Target, a NIPSNAP protein from Epibacterium ulvae: MILEIRTYRLQPSLRDEFLNFFTEVNAPALRAGGMRVSEPMTDLDEPDIVHWIRGFSSLADRDRIKDAFYDTDIWHNEIEPIVMPMIVEMTVKLVEGEMPQLFLASS

Starting nanobody (VHH): QVQLVESGGGLVQAGGSLRLSCAASGFTFSRYAMYWYRQAPGKEREWVAAISNVLGITRYADSVKGRFTISRDNAKNTVYLQMNSLKPEDTAVYYCNVNIYRGGVIIDTYWGQGTQVTVSA

Co-folded model of the target and the binder:
Amino acid sequence: MILEIRTYRLQPSLRDEFLNFFTEVNAPALRAGGMRVSEPMTDLDEPDIVHWIRGFSSLADRDRIKDAFYDTDIWHNEIEPIVMPMIVEMTVKLVEGEMPQLFLASS
Amino acid sequence: QVQLVESGGGLVQAGGSLRLSCAASGFTFSRYAMYWYRQAPGKEREWVAAISNVLGITRYADSVKGRFTISRDNAKNTVYLQMNSLKPEDTAVYYCNVNIYRGGVIIDTYWGQGTQVTVSA
Repeated sequence: MILEIRTYRLQPSLRDEFLNFFTEVNAPALRAGGMRVSEPMTDLDEPDIVHWIRGFSSLADRDRIKDAFYDTDIWHNEIEPIVMPMIVEMTVKLVEGEMPQLFLASS
Repeated sequence: QVQLVESGGGLVQAGGSLRLSCAASGFTFSRYAMYWYRQAPGKEREWVAAISNVLGITRYADSVKGRFTISRDNAKNTVYLQMNSLKPEDTAVYYCNVNIYRGGVIIDTYWGQGTQVTVSA
């Protein structure tokens, strides 16, 4: 499968607010949109850095599923306006592999 | 083409106030969060304040909380920074900033040319 390893630098002091919104709202919406989404992880060295992983069956599925989700009203009106202002910088590493079960919620 | 133009900087004594403006064009202003950053001589650019597009949620660096207020006027495509109780440490070039995002990814980052704020003791 195709995995996105995502690393976000957040605005100072917003980590707990981000983790709460991600876990309660953002990640459930991504999963409902057909994405495999890990639990979020906090960086041990940088207090404002968080990591998470998202999985797809193929590159073509990644493109199709992402385009469909990010074109929705829930993304534009309810998620984007809240989550994107928290993020100062993001890095995405695209890799091939399997999603470790330890990163998934209790499916 | 995206353009951001800051104005309202100047020389002010400590304890004084200034209001900065940033006129934006070339994108759908009401859809994007807006940011203020500053850069003092010989230092890295640092974040100052942010305002979301829909809920009007404001956020501030600890060094400016209670003294600075960010606001926006979507009808005028303008973001403001009200700076009260200014200190010499606030001396910097102030920049407004927008990140253009698509599909949950920042695809472009734009900065204004900056406006100088100088706070004398």

The starting nanobody sat on a largely helical patch of the target comprising E80, P81, I82, M84 and P85. Its framework and CDR2 also reached target Q11, P12, L14 and E17, while CDR3 extended to the strand residues R6 and M90. Numbering is sequential along each chain and follows no antibody scheme.

All structures and effects on binding described here were computed, and none was measured in a laboratory. Each step was compared with the parent sequence, the best design up to that point.

## Step 1: G104->Y

The CDR3 mutation G104->Y ranked lower and was discarded. The glycine backbone had formed a hydrogen bond to target R6, whereas the tyrosine variant could not be placed reliably. A large ring may not fit at this point in the loop.

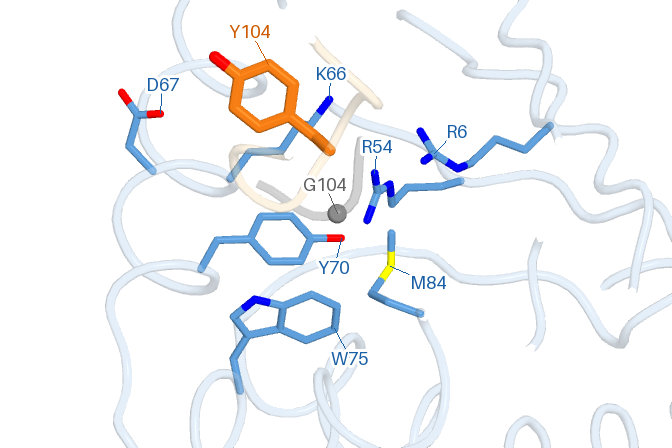
G104->Y overlaid on the parent pose near target R6, Y70 and W75, with the old residue gray, the new orange and target residues blue. These views use one predicted model apiece and draw its polar contacts as dashes; the text counts only contacts that most of the models share.

## Step 2: Y35->N

Y35->N in CDR1 gave a large predicted gain and was carried forward. The tyrosine had rested against target P85 and hydrogen-bonded to its backbone, while asparagine bonded to target Q11. In CDR3, N99 gained a hydrogen bond to the target V88 backbone, and I106 gained contact with target E89. The smaller side chain may have let the nanobody settle closer to that strand.

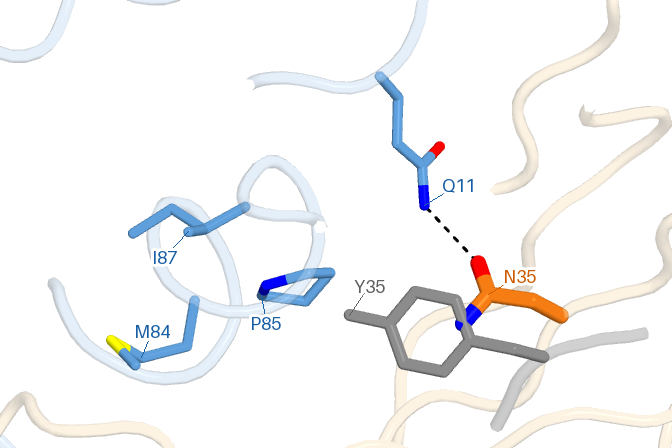
Y35->N with target Q11, M84, P85 and I87.

## Step 3: G104->L

With G104->L, the design ranked far below the new parent sequence. The glycine's backbone bond to target R6 gave way to an uncertain binding geometry, suggesting that a branched aliphatic side chain also crowded this part of CDR3.

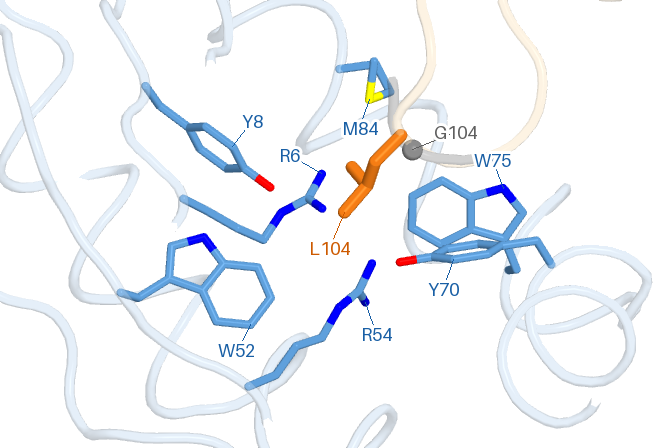
G104->L with target R6, Y70, W75 and M84.

## Step 4: G104->R

A large predicted loss followed G104->R, and no dependable pose emerged. Arginine would put both bulk and positive charge where the glycine had bonded to target R6. Bulk was the feature shared with tyrosine and leucine, making it the likelier cause.

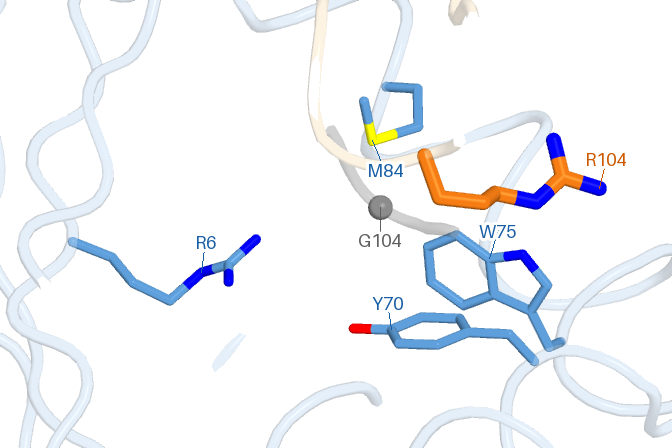
G104->R overlaid on the parent pose beside target R6, Y70 and W75.

## Step 5: R59->L

R59->L in CDR2 ranked lower. Arginine had lain against target L14 and formed a salt bridge with target E17. Leucine kept the L14 contact and reached target P85, but this extra nonpolar contact was apparently too little to offset the lost charge pair.

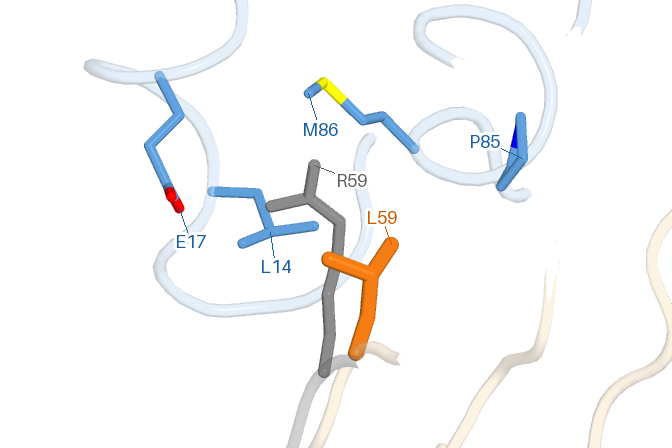
R59->L with target L14, E17, P85 and M86.

## Step 6: Y101->D

The CDR3 mutation Y101->D produced a large predicted loss. Tyrosine had packed against target E80 and M84, while the aspartate variant had no reliable placement. Removing the ring and bringing a negative charge near E80 were both plausible penalties.

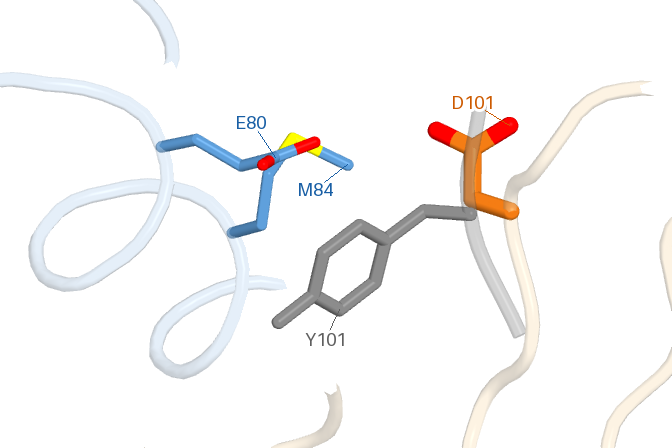
Y101->D overlaid on the parent pose beside target E80 and M84.

## Step 7: S52->L

S52->L in CDR2 ranked below the parent sequence. Serine had only grazed target P81. Leucine packed against target P85, and nanobody V105 gained contact with target M90. These added contacts did not explain the loss, although a small polar residue may suit this position better.

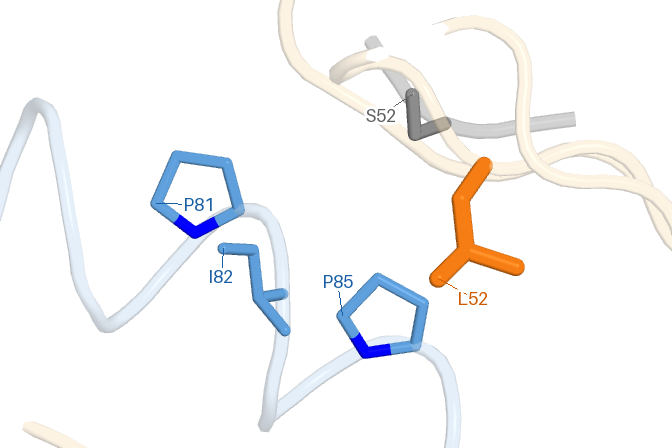
S52->L with target P81, I82 and P85.

## Step 8: L55->V

L55->V in CDR2 ranked higher and entered the parent sequence. Leucine had leaned on target I82, whereas the shorter, beta-branched valine made no consistent contact with the target. The contacts therefore left the predicted gain unexplained.

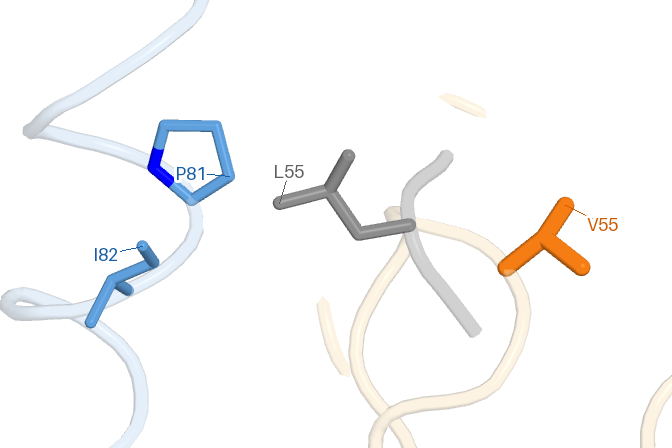
L55->V with target P81 and I82.

## Step 9: I106->V

The CDR3 mutation I106->V brought a predicted loss. Isoleucine had spanned target I87, E89 and M90, but valine, one carbon smaller, reached only M90. New contacts from nanobody R59 to target M86 and from nanobody V105 to target M90 apparently did not make up the difference.

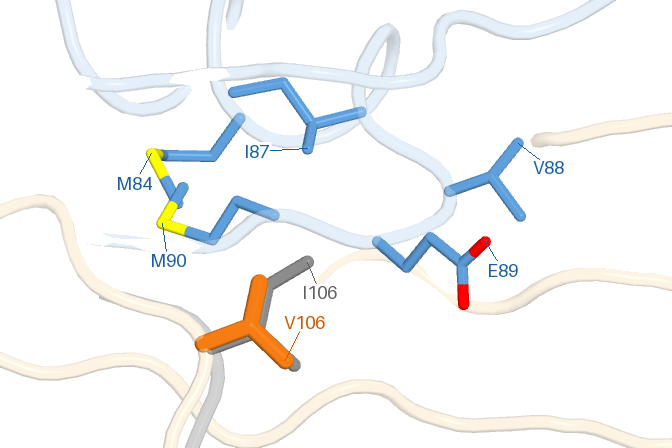
I106->V with target I87, E89 and M90.

## Step 10: G104->A

G104->A left the ranking essentially unchanged, and glycine was retained. Alanine preserved the backbone bond to target R6 and touched target Y70 and W75, while nanobody R59 gained contact with target M86. There seemed to be room for a methyl group beside these aromatic residues, but no net benefit.

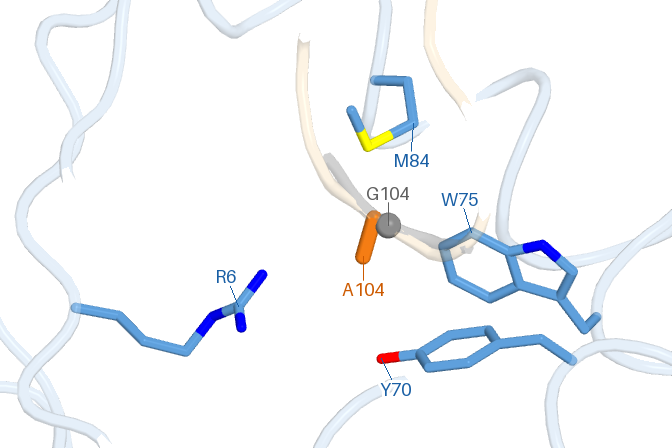
G104->A with target R6, Y70 and W75.

## Step 11: R59->Y

R59->Y gave a predicted gain and was adopted. Tyrosine gave up the salt bridge to target E17 but kept the L14 contact, added packing against target P85 and M86, and hydrogen-bonded to the target I82 backbone. Framework W47 gained contact with target L14 and lost a hydrogen bond to target Q11. Unlike leucine, tyrosine offered both a broad ring and a polar tip, which together may have outweighed the lost charge pair.

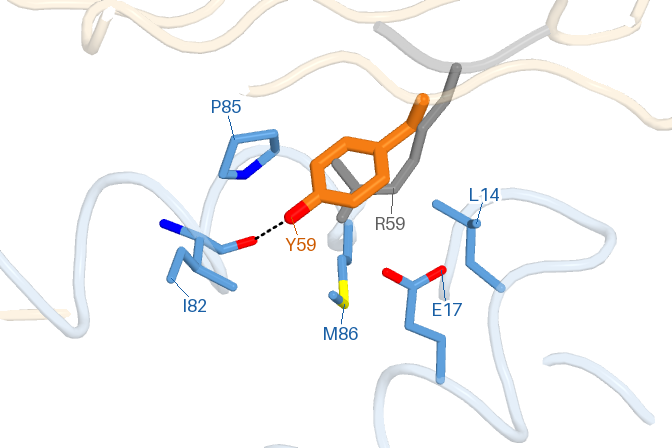
R59->Y with target L14, E17, I82, P85 and M86.

## Step 12: Y101->F

Y101->F ranked far lower. Phenylalanine still lay against target E80 and M84, and nanobody I57 gained contact with target P81, so the contacts did not account for the drop. The result implicated the tyrosine hydroxyl, although no hydrogen bond from it to the target had been identified.

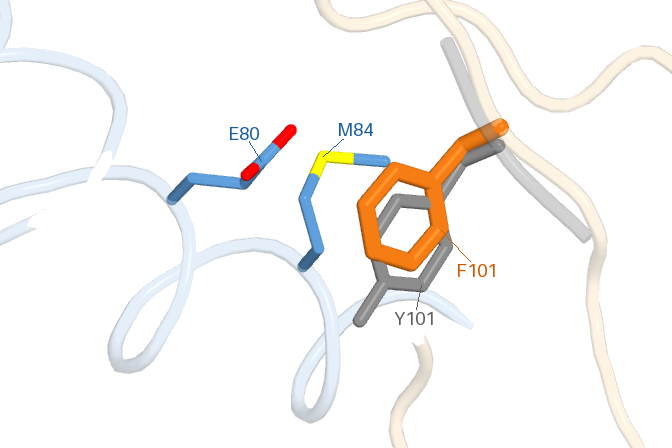
Y101->F with target E80 and M84.

## Step 13: Y101->L

A large predicted loss also came with Y101->L. Leucine kept the contacts with target E80 and M84, and nanobody S52 gained one with target P81. However, nanobody N99 lost its hydrogen bonds to the target I87 and V88 backbone, and nanobody G104 lost its bond to target R6. The tyrosine may thus help position the rest of CDR3.

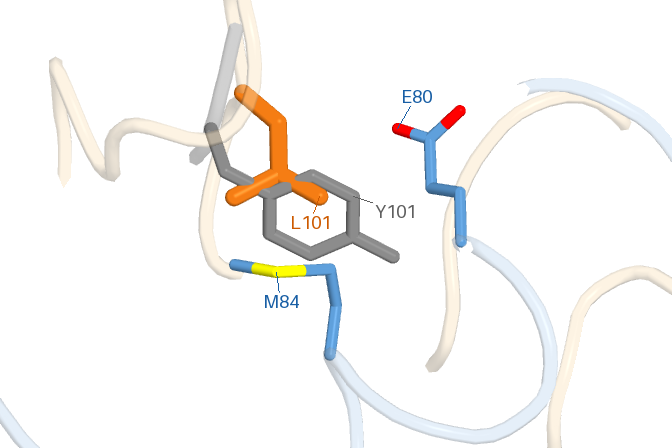
Y101->L with target E80 and M84.

## Step 14: N53->D

N53->D in CDR2 was effectively neutral and was not adopted. Both asparagine and aspartate only brushed target P81, so the added charge probably lay too far toward the rim of the interface to matter.

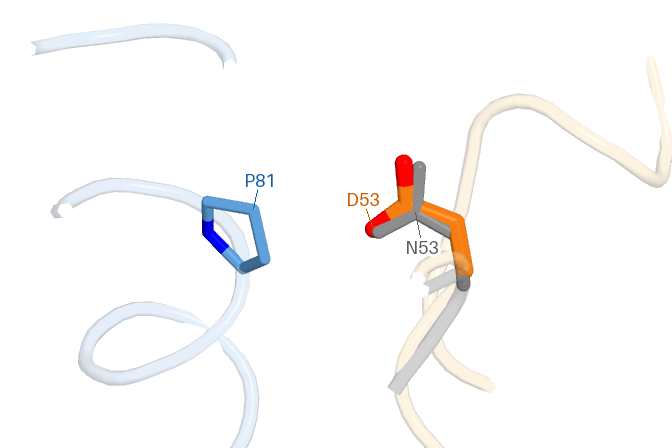
N53->D with target P81.

## Step 15: A33->I

The CDR1 mutation A33->I ranked far below the parent sequence. Alanine had sat against target P85, and isoleucine additionally reached M84, while nanobody I57 met target P81. Meanwhile, target I87 lost both its backbone bond to nanobody N99 and its contact with nanobody I106. The added bulk may have wedged CDR3 away from that segment.

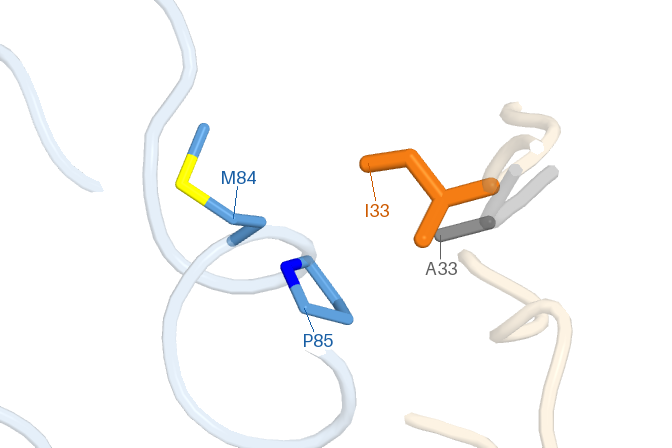
A33->I with target M84 and P85.

## Step 16: N99->D

N99->D in CDR3 resulted in a predicted loss. Asparagine had hydrogen-bonded to the backbone of target I87 and V88, whereas aspartate scarcely reached I87. Nanobody G104 also lost its bond to target R6, and nanobody I106 its contacts with target E89 and M90. A carboxylate cannot donate hydrogen bonds as an amide does, which probably loosened the loop.

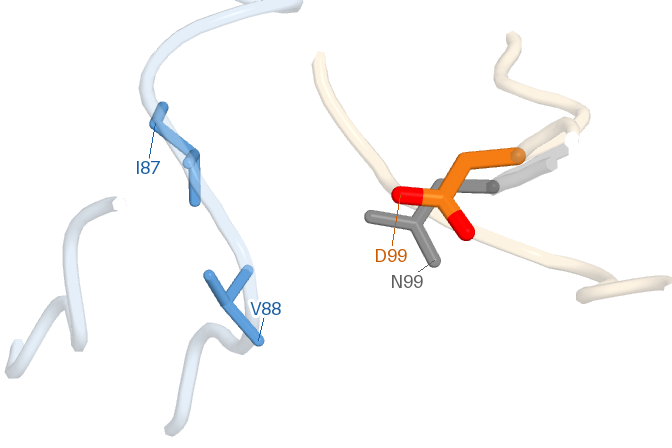
N99->D with target I87 and V88.

## Step 17: I106->V

I106->V, now tested in the parent sequence carrying Y59, again ranked lower. Contact with target I87, E89 and M90 once more shrank to M90 alone, supporting the inference that isoleucine's extra reach mattered.

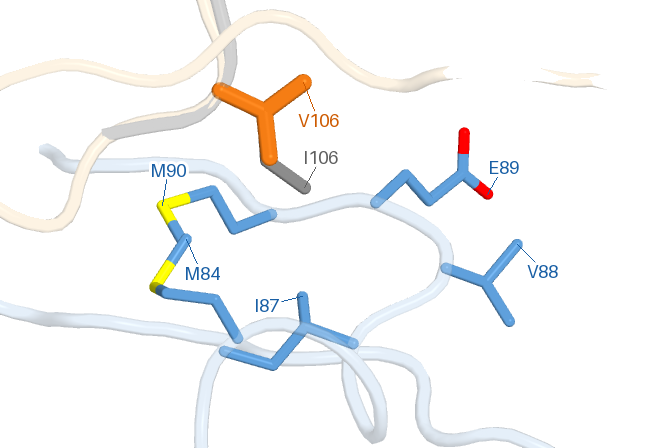
I106->V with target I87, V88, E89 and M90.

## Step 18: Y101->Q

Y101->Q gave a predicted loss. Glutamine stayed against target M84 and replaced the packing against target E80 with a hydrogen bond, while nanobody I57 gained contact with target P81. The penalty was milder than for aspartate, phenylalanine or leucine, suggesting that a hydrogen-bond donor helped here but could not fully replace tyrosine.

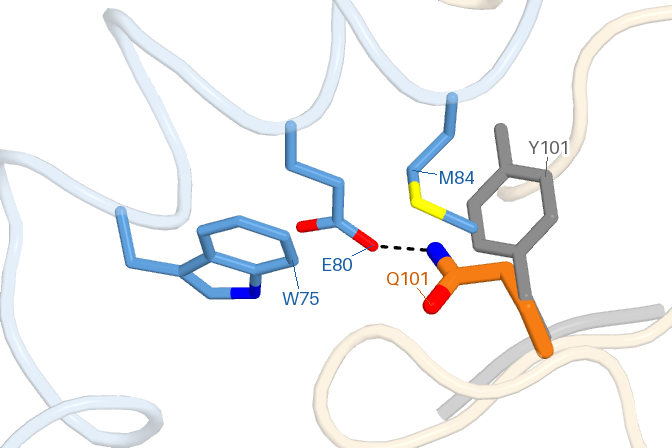
Y101->Q with target W75, E80 and M84.

## Final design and target preferences

The best design carried Y35->N/L55->V/R59->Y and ranked far higher than the start, with a confidently predicted interface.

Final sequence: QVQLVESGGGLVQAGGSLRLSCAASGFTFSRYAMNWYRQAPGKEREWVAAISNVVGITYYADSVKGRFTISRDNAKNTVYLQMNSLKPEDTAVYYCNVNIYRGGVIIDTYWGQGTQVTVSA

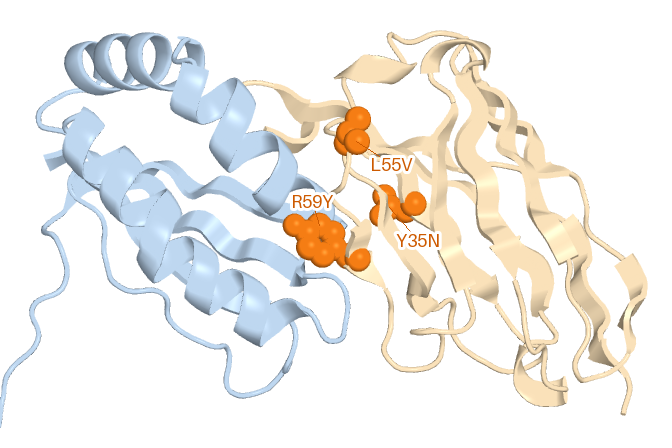
The final complex, with the target pale blue, the nanobody pale orange and side chains differing from the start as orange spheres.

The predictions favored a binder that combined close packing around target P85 with hydrogen bonds to the target backbone. In CDR1, this meant compact side chains: A33 against target P85, and N35 joining framework Y37 in bonding to target Q11. The aromatic residues W47 and Y59 of the nanobody covered target L14, with Y59 also reaching target P85, M86 and the I82 backbone. Elsewhere in CDR2, S52 bonded to the backbone of target P81 and V54 packed against that proline. Valine was preferred to leucine at 55, and position 53 accepted asparagine or aspartate.

In CDR3, the predictions favored an amide at 99 for the target I87 and V88 backbone, tyrosine at 101 against target E80 and M84, glycine or alanine at 104 beside target R6, and isoleucine at 106 across target I87, E89 and M90. They disfavored bulk at nanobody positions 33, 35, 52 and 104, leucine at 59, aspartate at 99, a shorter side chain at 106, and every tested replacement of Y101.